# Designing a minibinder for an alphaproteobacterial hemerythrin HHE region

The target is a putative hemerythrin HHE cation binding region from Alphaproteobacteria.

Target sequence: MDTYPWSEAYATGNWVIDTQHRRLLELASLLAAALDEGRSDEIAEQAMSALESYVRFHFAEEEAFLASIRAPSLAKHRRVHASLTLDVEAMRFNLVARYPGVGEQLARWVTNCLVPHMVKEDMAAVAATGSKGSRPRPAAAGECTL

Starting binder: QRRRRRRRGFRFSDRIIIRLLRLLAEIFGDMIPAMRRRGMENANRFGGELRRNYQKLRRRLRRRLRRR

Predicted complex (target, then binder):
């Protein structure tokens, strides 16, 4: 069974975005399995390169979608996406500096930071249909920390 | 013993890595045509990058499969 299964509760109603989110959950599940086997560092460079490109494309698609519907949360999404992009850049720096465990760091970042962001976007899409859906930002220390 | 694993089919120890490489390649392979349907601007901004990543992943997958 997948560690991060898809749920229809995550659907935004945009087929392209939902497909990208499904693939991200599948990736998170396989990265978690690789971490459990102690093998996440074997694919660190491939996963890093793919995630750098994937999140840039995915964030651009989400921002275009939110802009197209004039979503009030667009500015907030851009700020969160910029923060996540800085996390990826920091992990790339660690990989270039030859720090050990960057594949593990990347796997944990996907599950602790990127996937939760995706789930919150599902709720923002529900709010865009006219329901009250804003949530307080989590205040928990250490969440999404590299 | 370990020197002979390259002459066989899939090795048990490589299974998760092969699955990861396949998934990454599928992600990029599926996204390229969908991106083109959404317009020329997106194709120009991201198409080269996505295709290069797809091709790199396919080459890595082929090398991994050859070692069996």
């Amino acid at each position: 069974m997948d560690t991060y299964p898809w749920s229809e509760a995550y659907a935004t109603g945009n087929w392209v975005i939902d497909t990208q989110h499904r693939r991200l959950l599948e990736l998170a599940s396989l990265l978690a399995a690789a971490l459990d086997e102690g093998r996440s560092d074997e694919i660190a460079e491939q996963a890093m390169s793919a995630l750098e490109s994937y999140v840039r494309f995915h964030f651009a698609e989400e921002e275009a979608f939110l802009a197209s519907i004039r979503a009030p949360s667009l500015a907030k999404h851009r700020r969160v996406h910029a923060s996540l992009t800085l996390d990826v850049e920091a992990m790339r720096f660690n990989l270039v500096a030859r720090y050990p465990g960057v594949g593990e760091q990347l796997a944990r970042w996907v599950t602790n930071c990127l996937v939760p962001h995706m789930v919150k976007e599902d709720m923002a899409a529900v709010a865009a249909t006219g329901s009250k859906g804003s949530r307080p930002r989590p205040a928990a220390a250490g969440e999404c920390t590299l | 013993q370990r020197r002979r694993r390259r002459r066989r089919g899939f090795r048990f120890s490589d299974r998760i890595i092969i699955r990861l490489l396949r998934l990454l390649a599928e992600i990029f392979g599926d996204m390229i045509p969908a991106m083109r349907r959404r317009g020329m601007e997106n194709a120009n901004r991201f198409g080269g990058e996505l295709r290069r990543n797809y091709q790199k992943l396919r080459r890595r997958l082929r090398r991994r499969l050859r070692r069996r």

All structures and binding changes here are computational predictions, not experimental observations.

## The binder's second helix and its neighbors

The first candidate changes Leu20 to Tyr and Leu57 to His. Leu20, in the binder's second helix, nestles against target Leu30, Leu31 and Ile43, while Leu57, in the fourth, touches target Gln46. The pair is predicted to be strongly deleterious, and no reliable pose emerges. A larger, more polar ring may fit the aliphatic patch poorly, though either replacement could be responsible.

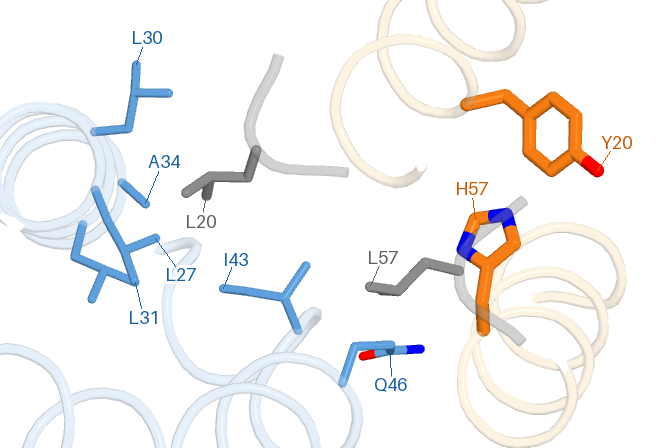
Leu20 to Tyr and Leu57 to His, overlaid on the earlier pose near target Leu30, Leu31, Ile43 and Gln46, with old side chains gray, new ones orange and target residues blue. The close-ups each come from a single predicted structure, whose polar contacts are dashed; the text follows the consensus of the predictions, so the two can differ.

Next come Ser13 to Thr and Glu26 to Ala. Ser13 makes a backbone hydrogen bond with target Arg39, and Glu26 forms a salt bridge with target Arg23. Together they are predicted to be beneficial, and this becomes the working design. The pose shifts: Thr13 has no steady partner, Ala26 still touches target Arg23, and binder Ile16 and Leu20 pick up target Arg39 and Gln46, respectively. Better overall seating may outweigh the lost polar contacts, but neither replacement can be credited alone.

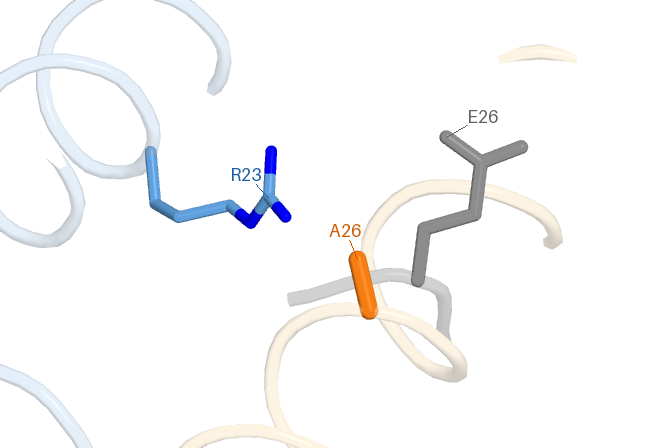
Glu26 to Ala beside target Arg23.

Leu23 to Asn is paired with Leu24 to Ser. Leu23 rests on target Glu26 and Leu27, whereas Leu24 only grazes target Gln46 and Ala50. The prediction is strongly deleterious, with no dependable pose. Small polar residues probably remove useful hydrophobic surface and may weaken the helix.

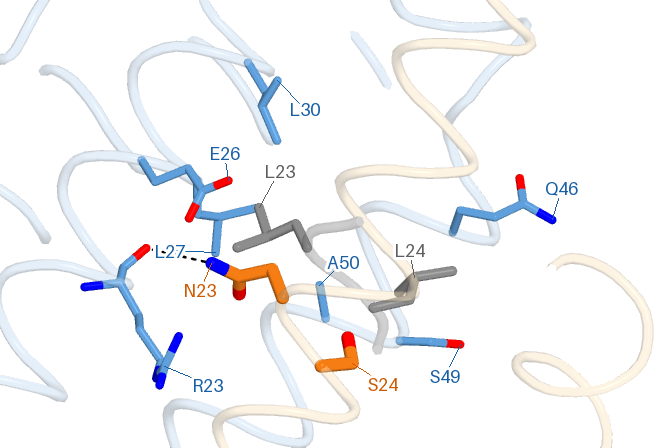
Leu23 to Asn and Leu24 to Ser near target Glu26, Leu27, Gln46 and Ala50.

Another candidate combines Leu23 to Arg, at that same contact, with Ile27 to Asp, where the isoleucine leans on target Tyr54. This is predicted to be highly deleterious, and the binder's placement becomes uncertain. Partly burying two new charges could be costly.

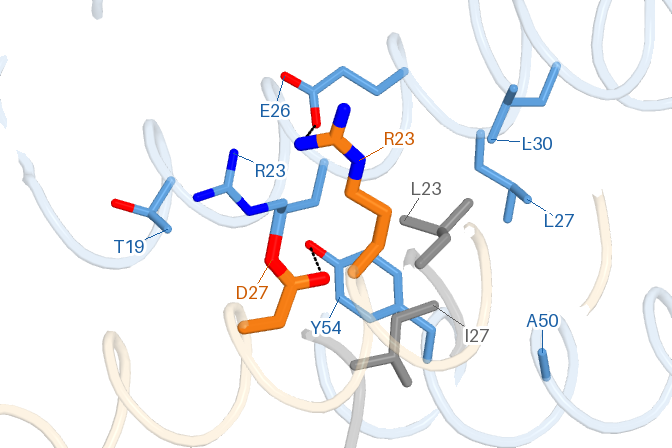
Leu23 to Arg and Ile27 to Asp near target Arg23, Glu26, Leu27 and Tyr54.

## Around target Gln46 and Tyr54

In the binder's fourth helix, Asn53 to Leu accompanies Arg64 to Phe. Asn53 hydrogen bonds to target Gln46, and Arg64 pairs with target Glu42 while lying near the like-charged target Arg39. A strongly deleterious effect is predicted, without a credible pose. Neither hydrophobic side chain can supply the original polar interaction, which may explain the loss.

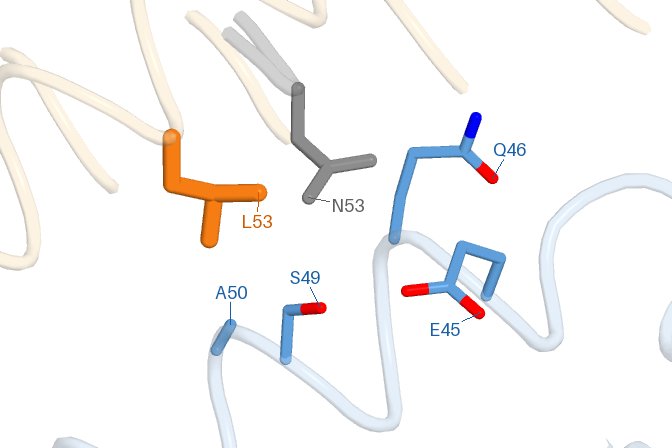
Asn53 to Leu near target Glu45, Gln46, Ser49 and Ala50.

Leu20 to Trp is tried with Asp30 to Leu. Leu20 now contacts target Leu30, Ile43 and Gln46. Asp30, in a binder loop, makes a salt bridge to target Arg23 and a hydrogen bond to target Tyr54. The combination is predicted to be severely deleterious and yields no trustworthy pose. Tryptophan may crowd the site, as tyrosine might have, while leucine removes a charged anchor.

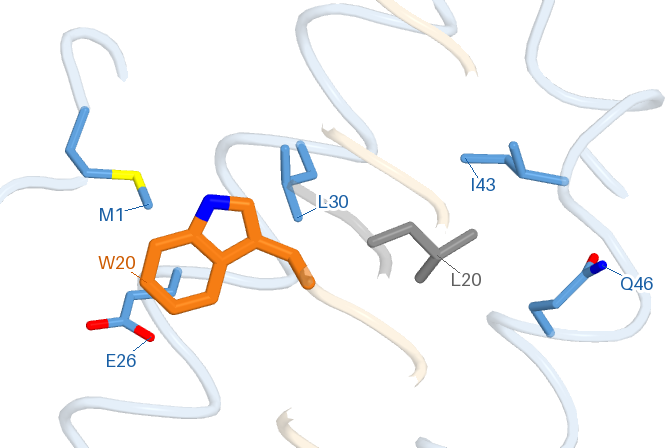
Leu20 to Trp near target Leu30, Ile43 and Gln46.

Met31 to Phe alters a residue in the binder's third helix that lies against target Ser53, Tyr54 and Phe57. It is predicted to be strongly deleterious. Phenylalanine keeps all three partners, but contacts change elsewhere, and the bonds from binder Asp14 to target Arg39 and binder Asn53 to target Gln46 disappear. The rigid ring may accommodate the surface less readily than flexible methionine.

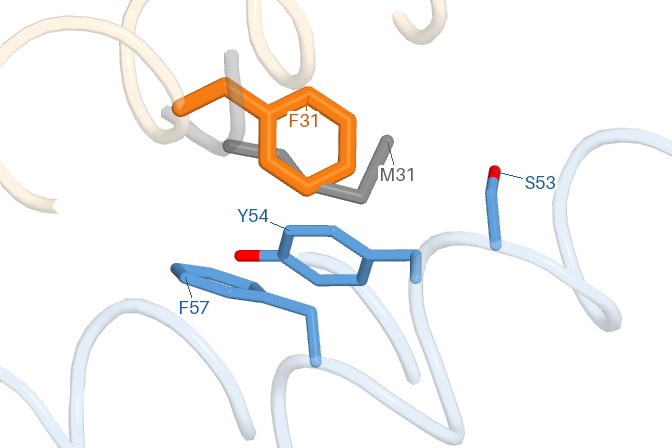
Met31 to Phe against target Ser53, Tyr54 and Phe57.

Ile27 to Asn puts an amide where the binder's isoleucine meets target Tyr54. This replacement is predicted to be beneficial and joins the working design. Asn27 hydrogen bonds to that tyrosine and touches target Arg23. The pose shifts, bringing binder Phe12 onto target Ala33, Ala34 and Glu37, although binder Asp14 loses its salt bridge. A neutral amide plausibly suits the tyrosine hydroxyl without the burial cost of a charge. The earlier aspartate came with a second replacement, so that comparison is tentative.

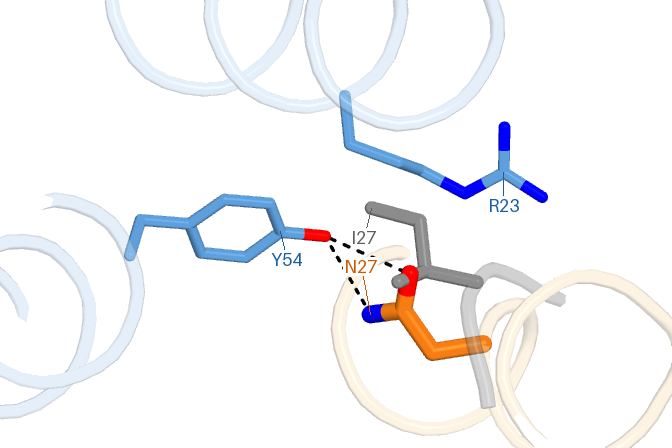
Ile27 to Asn near target Arg23 and Tyr54, with the old binder overlaid on the new pose.

## Around target Ile43 to Ser53

Leu21 to Tyr enlarges a second-helix residue with no persistent target contact. The predicted effect is strongly deleterious. Tyr21 reaches target Gln46, while binder Arg60 loses its packing there. The ring may displace a more useful partner.

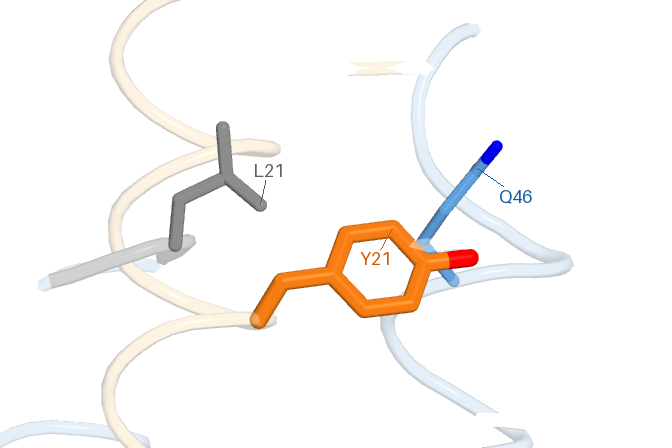
Leu21 to Tyr beside target Gln46.

Asn53 to Asp changes a binder residue that now hydrogen bonds to the backbone of target Ser49 and to target Ser53. Despite the similar shape, it is predicted to be highly deleterious, leaving no reliable pose. Aspartate, like the leucine tried earlier, lacks a side-chain hydrogen bond donor, so the amide probably matters.

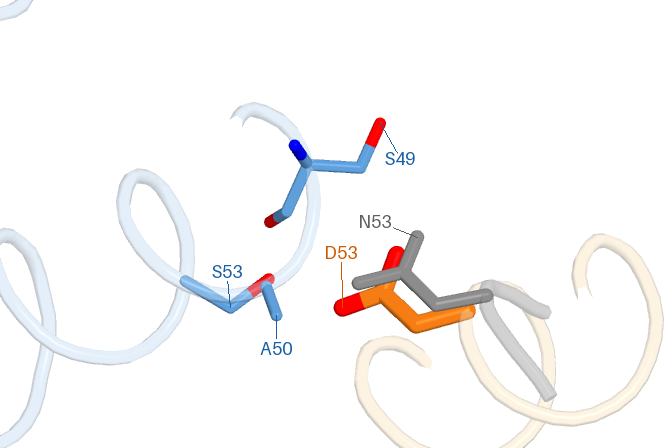
Asn53 to Asp, overlaid on the earlier pose near target Ser49, Ala50 and Ser53.

Leu24 to Glu adds a charge where the binder just brushes target Ala50. A strongly deleterious result is predicted. Glu24 hydrogen bonds to target Ser49 and touches target Ala50, but the pose moves. Three contacts toward the far end of the helix break: binder Asn27 with target Tyr54, binder Asp30 with target Trp15, and binder Met31 with target Thr19. The new bond seems a poor exchange for them.

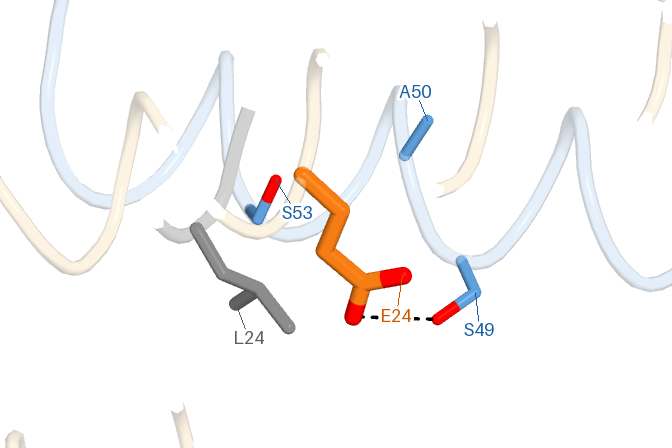
Leu24 to Glu near target Ser49, Ala50 and Ser53, with the old binder overlaid on the new pose.

Ile17 to Lys replaces a binder residue in only faint contact with target Ile43. This is predicted to be strongly deleterious. Lys17 lies along target Ile43 and Gln46, but the binder shifts, losing the hydrogen bonds from Thr13 to target Glu42 and from Asn27 to target Tyr54. The longer, charged side chain may favor a poorer seating.

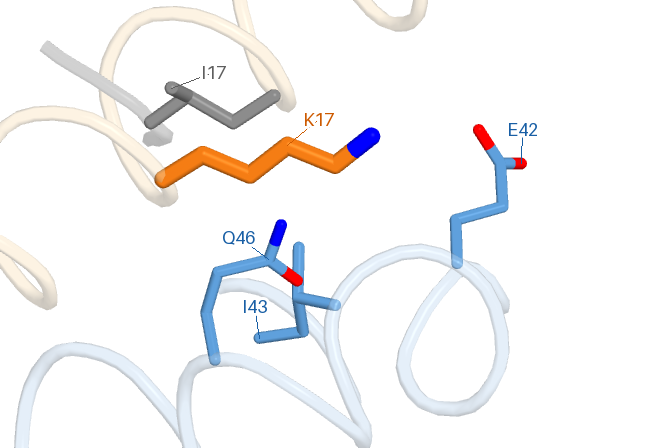
Ile17 to Lys near target Glu42, Ile43 and Gln46.

## Along the second and third helices

Phe28 to Tyr adds a hydroxyl to a binder ring that has no steady target partner. The prediction is strongly deleterious. Tyr28 finds no partner either, yet the pose shifts and the same contacts of binder Asn27, Asp30 and Met31 are lost. The local contacts do not explain why.

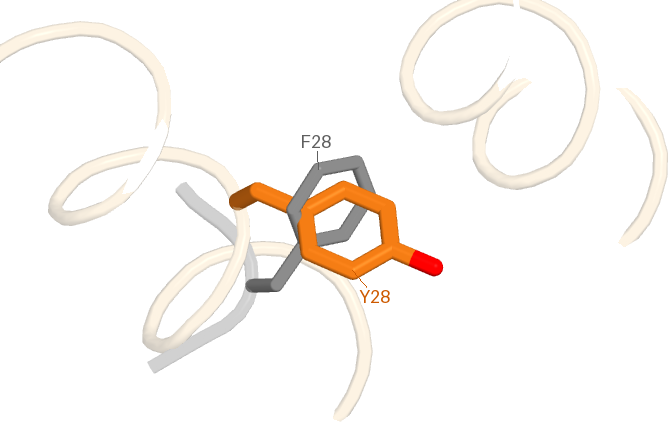
Phe28 to Tyr, with the old binder overlaid on the new pose and no target residue near enough to draw.

Arg19 to Ala shortens a binder side chain lying across target Leu30. It is predicted to be severely deleterious. In the shifted pose, Ala19 touches target Leu27, binder Leu20 leaves target Leu30, and binder Thr13 loses its bond to target Glu42. Arginine's long aliphatic stem may help hold the helix in register.

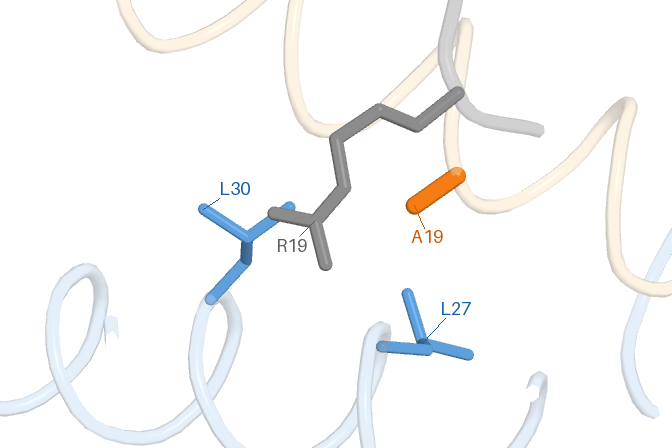
Arg19 to Ala near target Leu27 and Leu30, with the old binder overlaid on the new pose.

Leu24 to Glu, beside target Ala50, returns with Ala34 to Phe, where the binder's alanine sits against target Trp15. The pair is predicted to be strongly deleterious. Phe34 instead meets target Ala60, Glu61 and Ala64, while Glu24 touches target Ser49 and Ala50. The losses mirror those of Glu24 alone, so the ring offers no evident rescue.

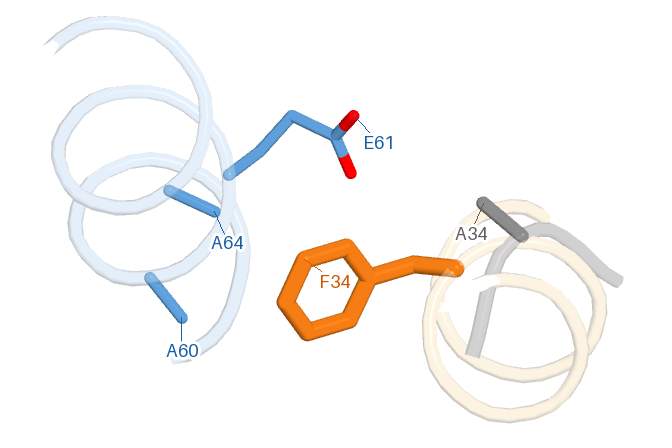
Ala34 to Phe near target Ala60, Glu61 and Ala64, with the old binder overlaid on the new pose.

Phe12 to Glu and Arg38 to Gln alter opposite ends of the interface. Phe12 covers target Ala33, Ala34, Glu37 and Arg39, while Arg38 hydrogen bonds to target Asn14 and touches target Val16. A highly deleterious effect is predicted, with no convincing pose. Glutamate could be repelled by target Glu37 and glutamine may lack reach, but their effects cannot be separated.

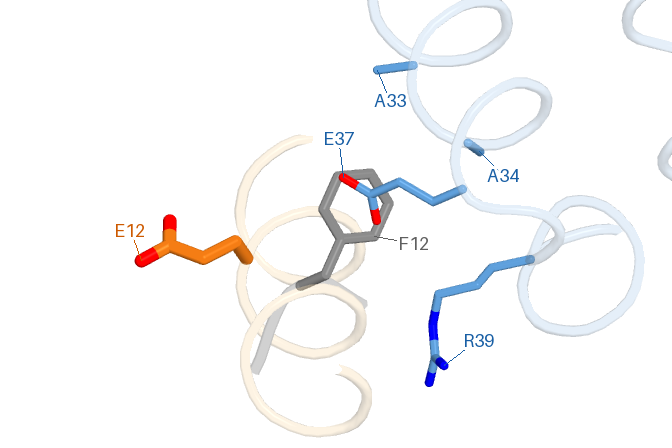
Phe12 to Glu near target Ala33, Ala34, Glu37 and Arg39.

Leu24 to Glu, again beside target Ala50, is combined with Leu50 to Val, where the fourth-helix leucine contacts target Tyr54. This candidate is predicted to be strongly deleterious. Glu24 hydrogen bonds to target Gln46 and Ser49, while the shorter Val50 loses steady contact. The pose shifts and the familiar three contacts break again, suggesting that Glu24 accounts for much of the damage.

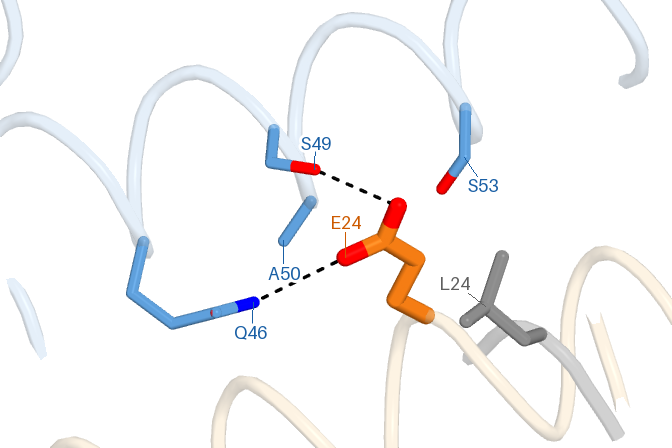
Leu24 to Glu near target Gln46, Ser49, Ala50 and Ser53, with the old binder overlaid on the new pose.

## The whole interface

The best design carries Ser13 to Thr, Glu26 to Ala and Ile27 to Asn. It is predicted to bind far better than the starting binder, with a confidently modelled interface.

Final binder: QRRRRRRRGFRFTDRIIIRLLRLLAANFGDMIPAMRRRGMENANRFGGELRRNYQKLRRRLRRRLRRR

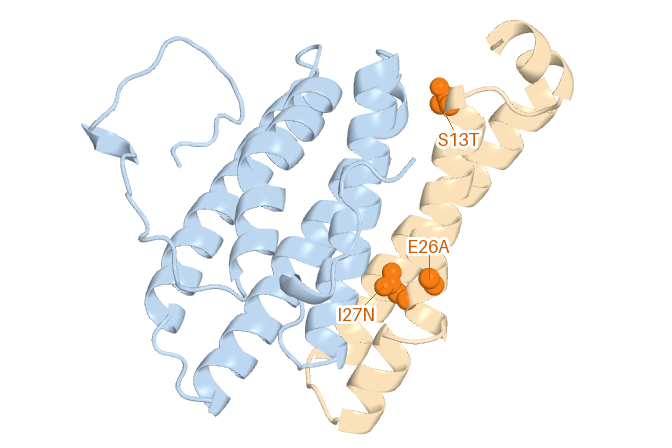
The final complex, with the target pale blue, the binder pale orange and the changed side chains as orange spheres.

The predictions favor hydrophobic cover along the target's helical surface. Binder Phe12 spans target Ala33 and Ala34, Ile16 meets target Ile43, and Leu20, Leu23 and the stem of Arg19 cover target Leu27 and Leu30. Binder Phe46 and Leu50 add packing around target Tyr54 and Phe57.

They also favor well-placed polar groups: neutral amides at binder positions 27 and 53 for target Tyr54, Ser49 and Ser53, and an acid at binder position 30 for target Arg23. In the final model, binder Thr13, Glu49 and Arg60 also engage target Glu42, Arg56 and Gln46, respectively.

In the binder, the predictions argue against new charges at 17, 24 and 53, tyrosine at 21 or 28, phenylalanine at 31 and alanine at 19. Large rings at 20 and polar residues at 23 also look unfavorable, though they appear only in paired replacements. An added local contact is worth little here if the binder has to give up its seating against target Trp15, Thr19 and Tyr54 to make it.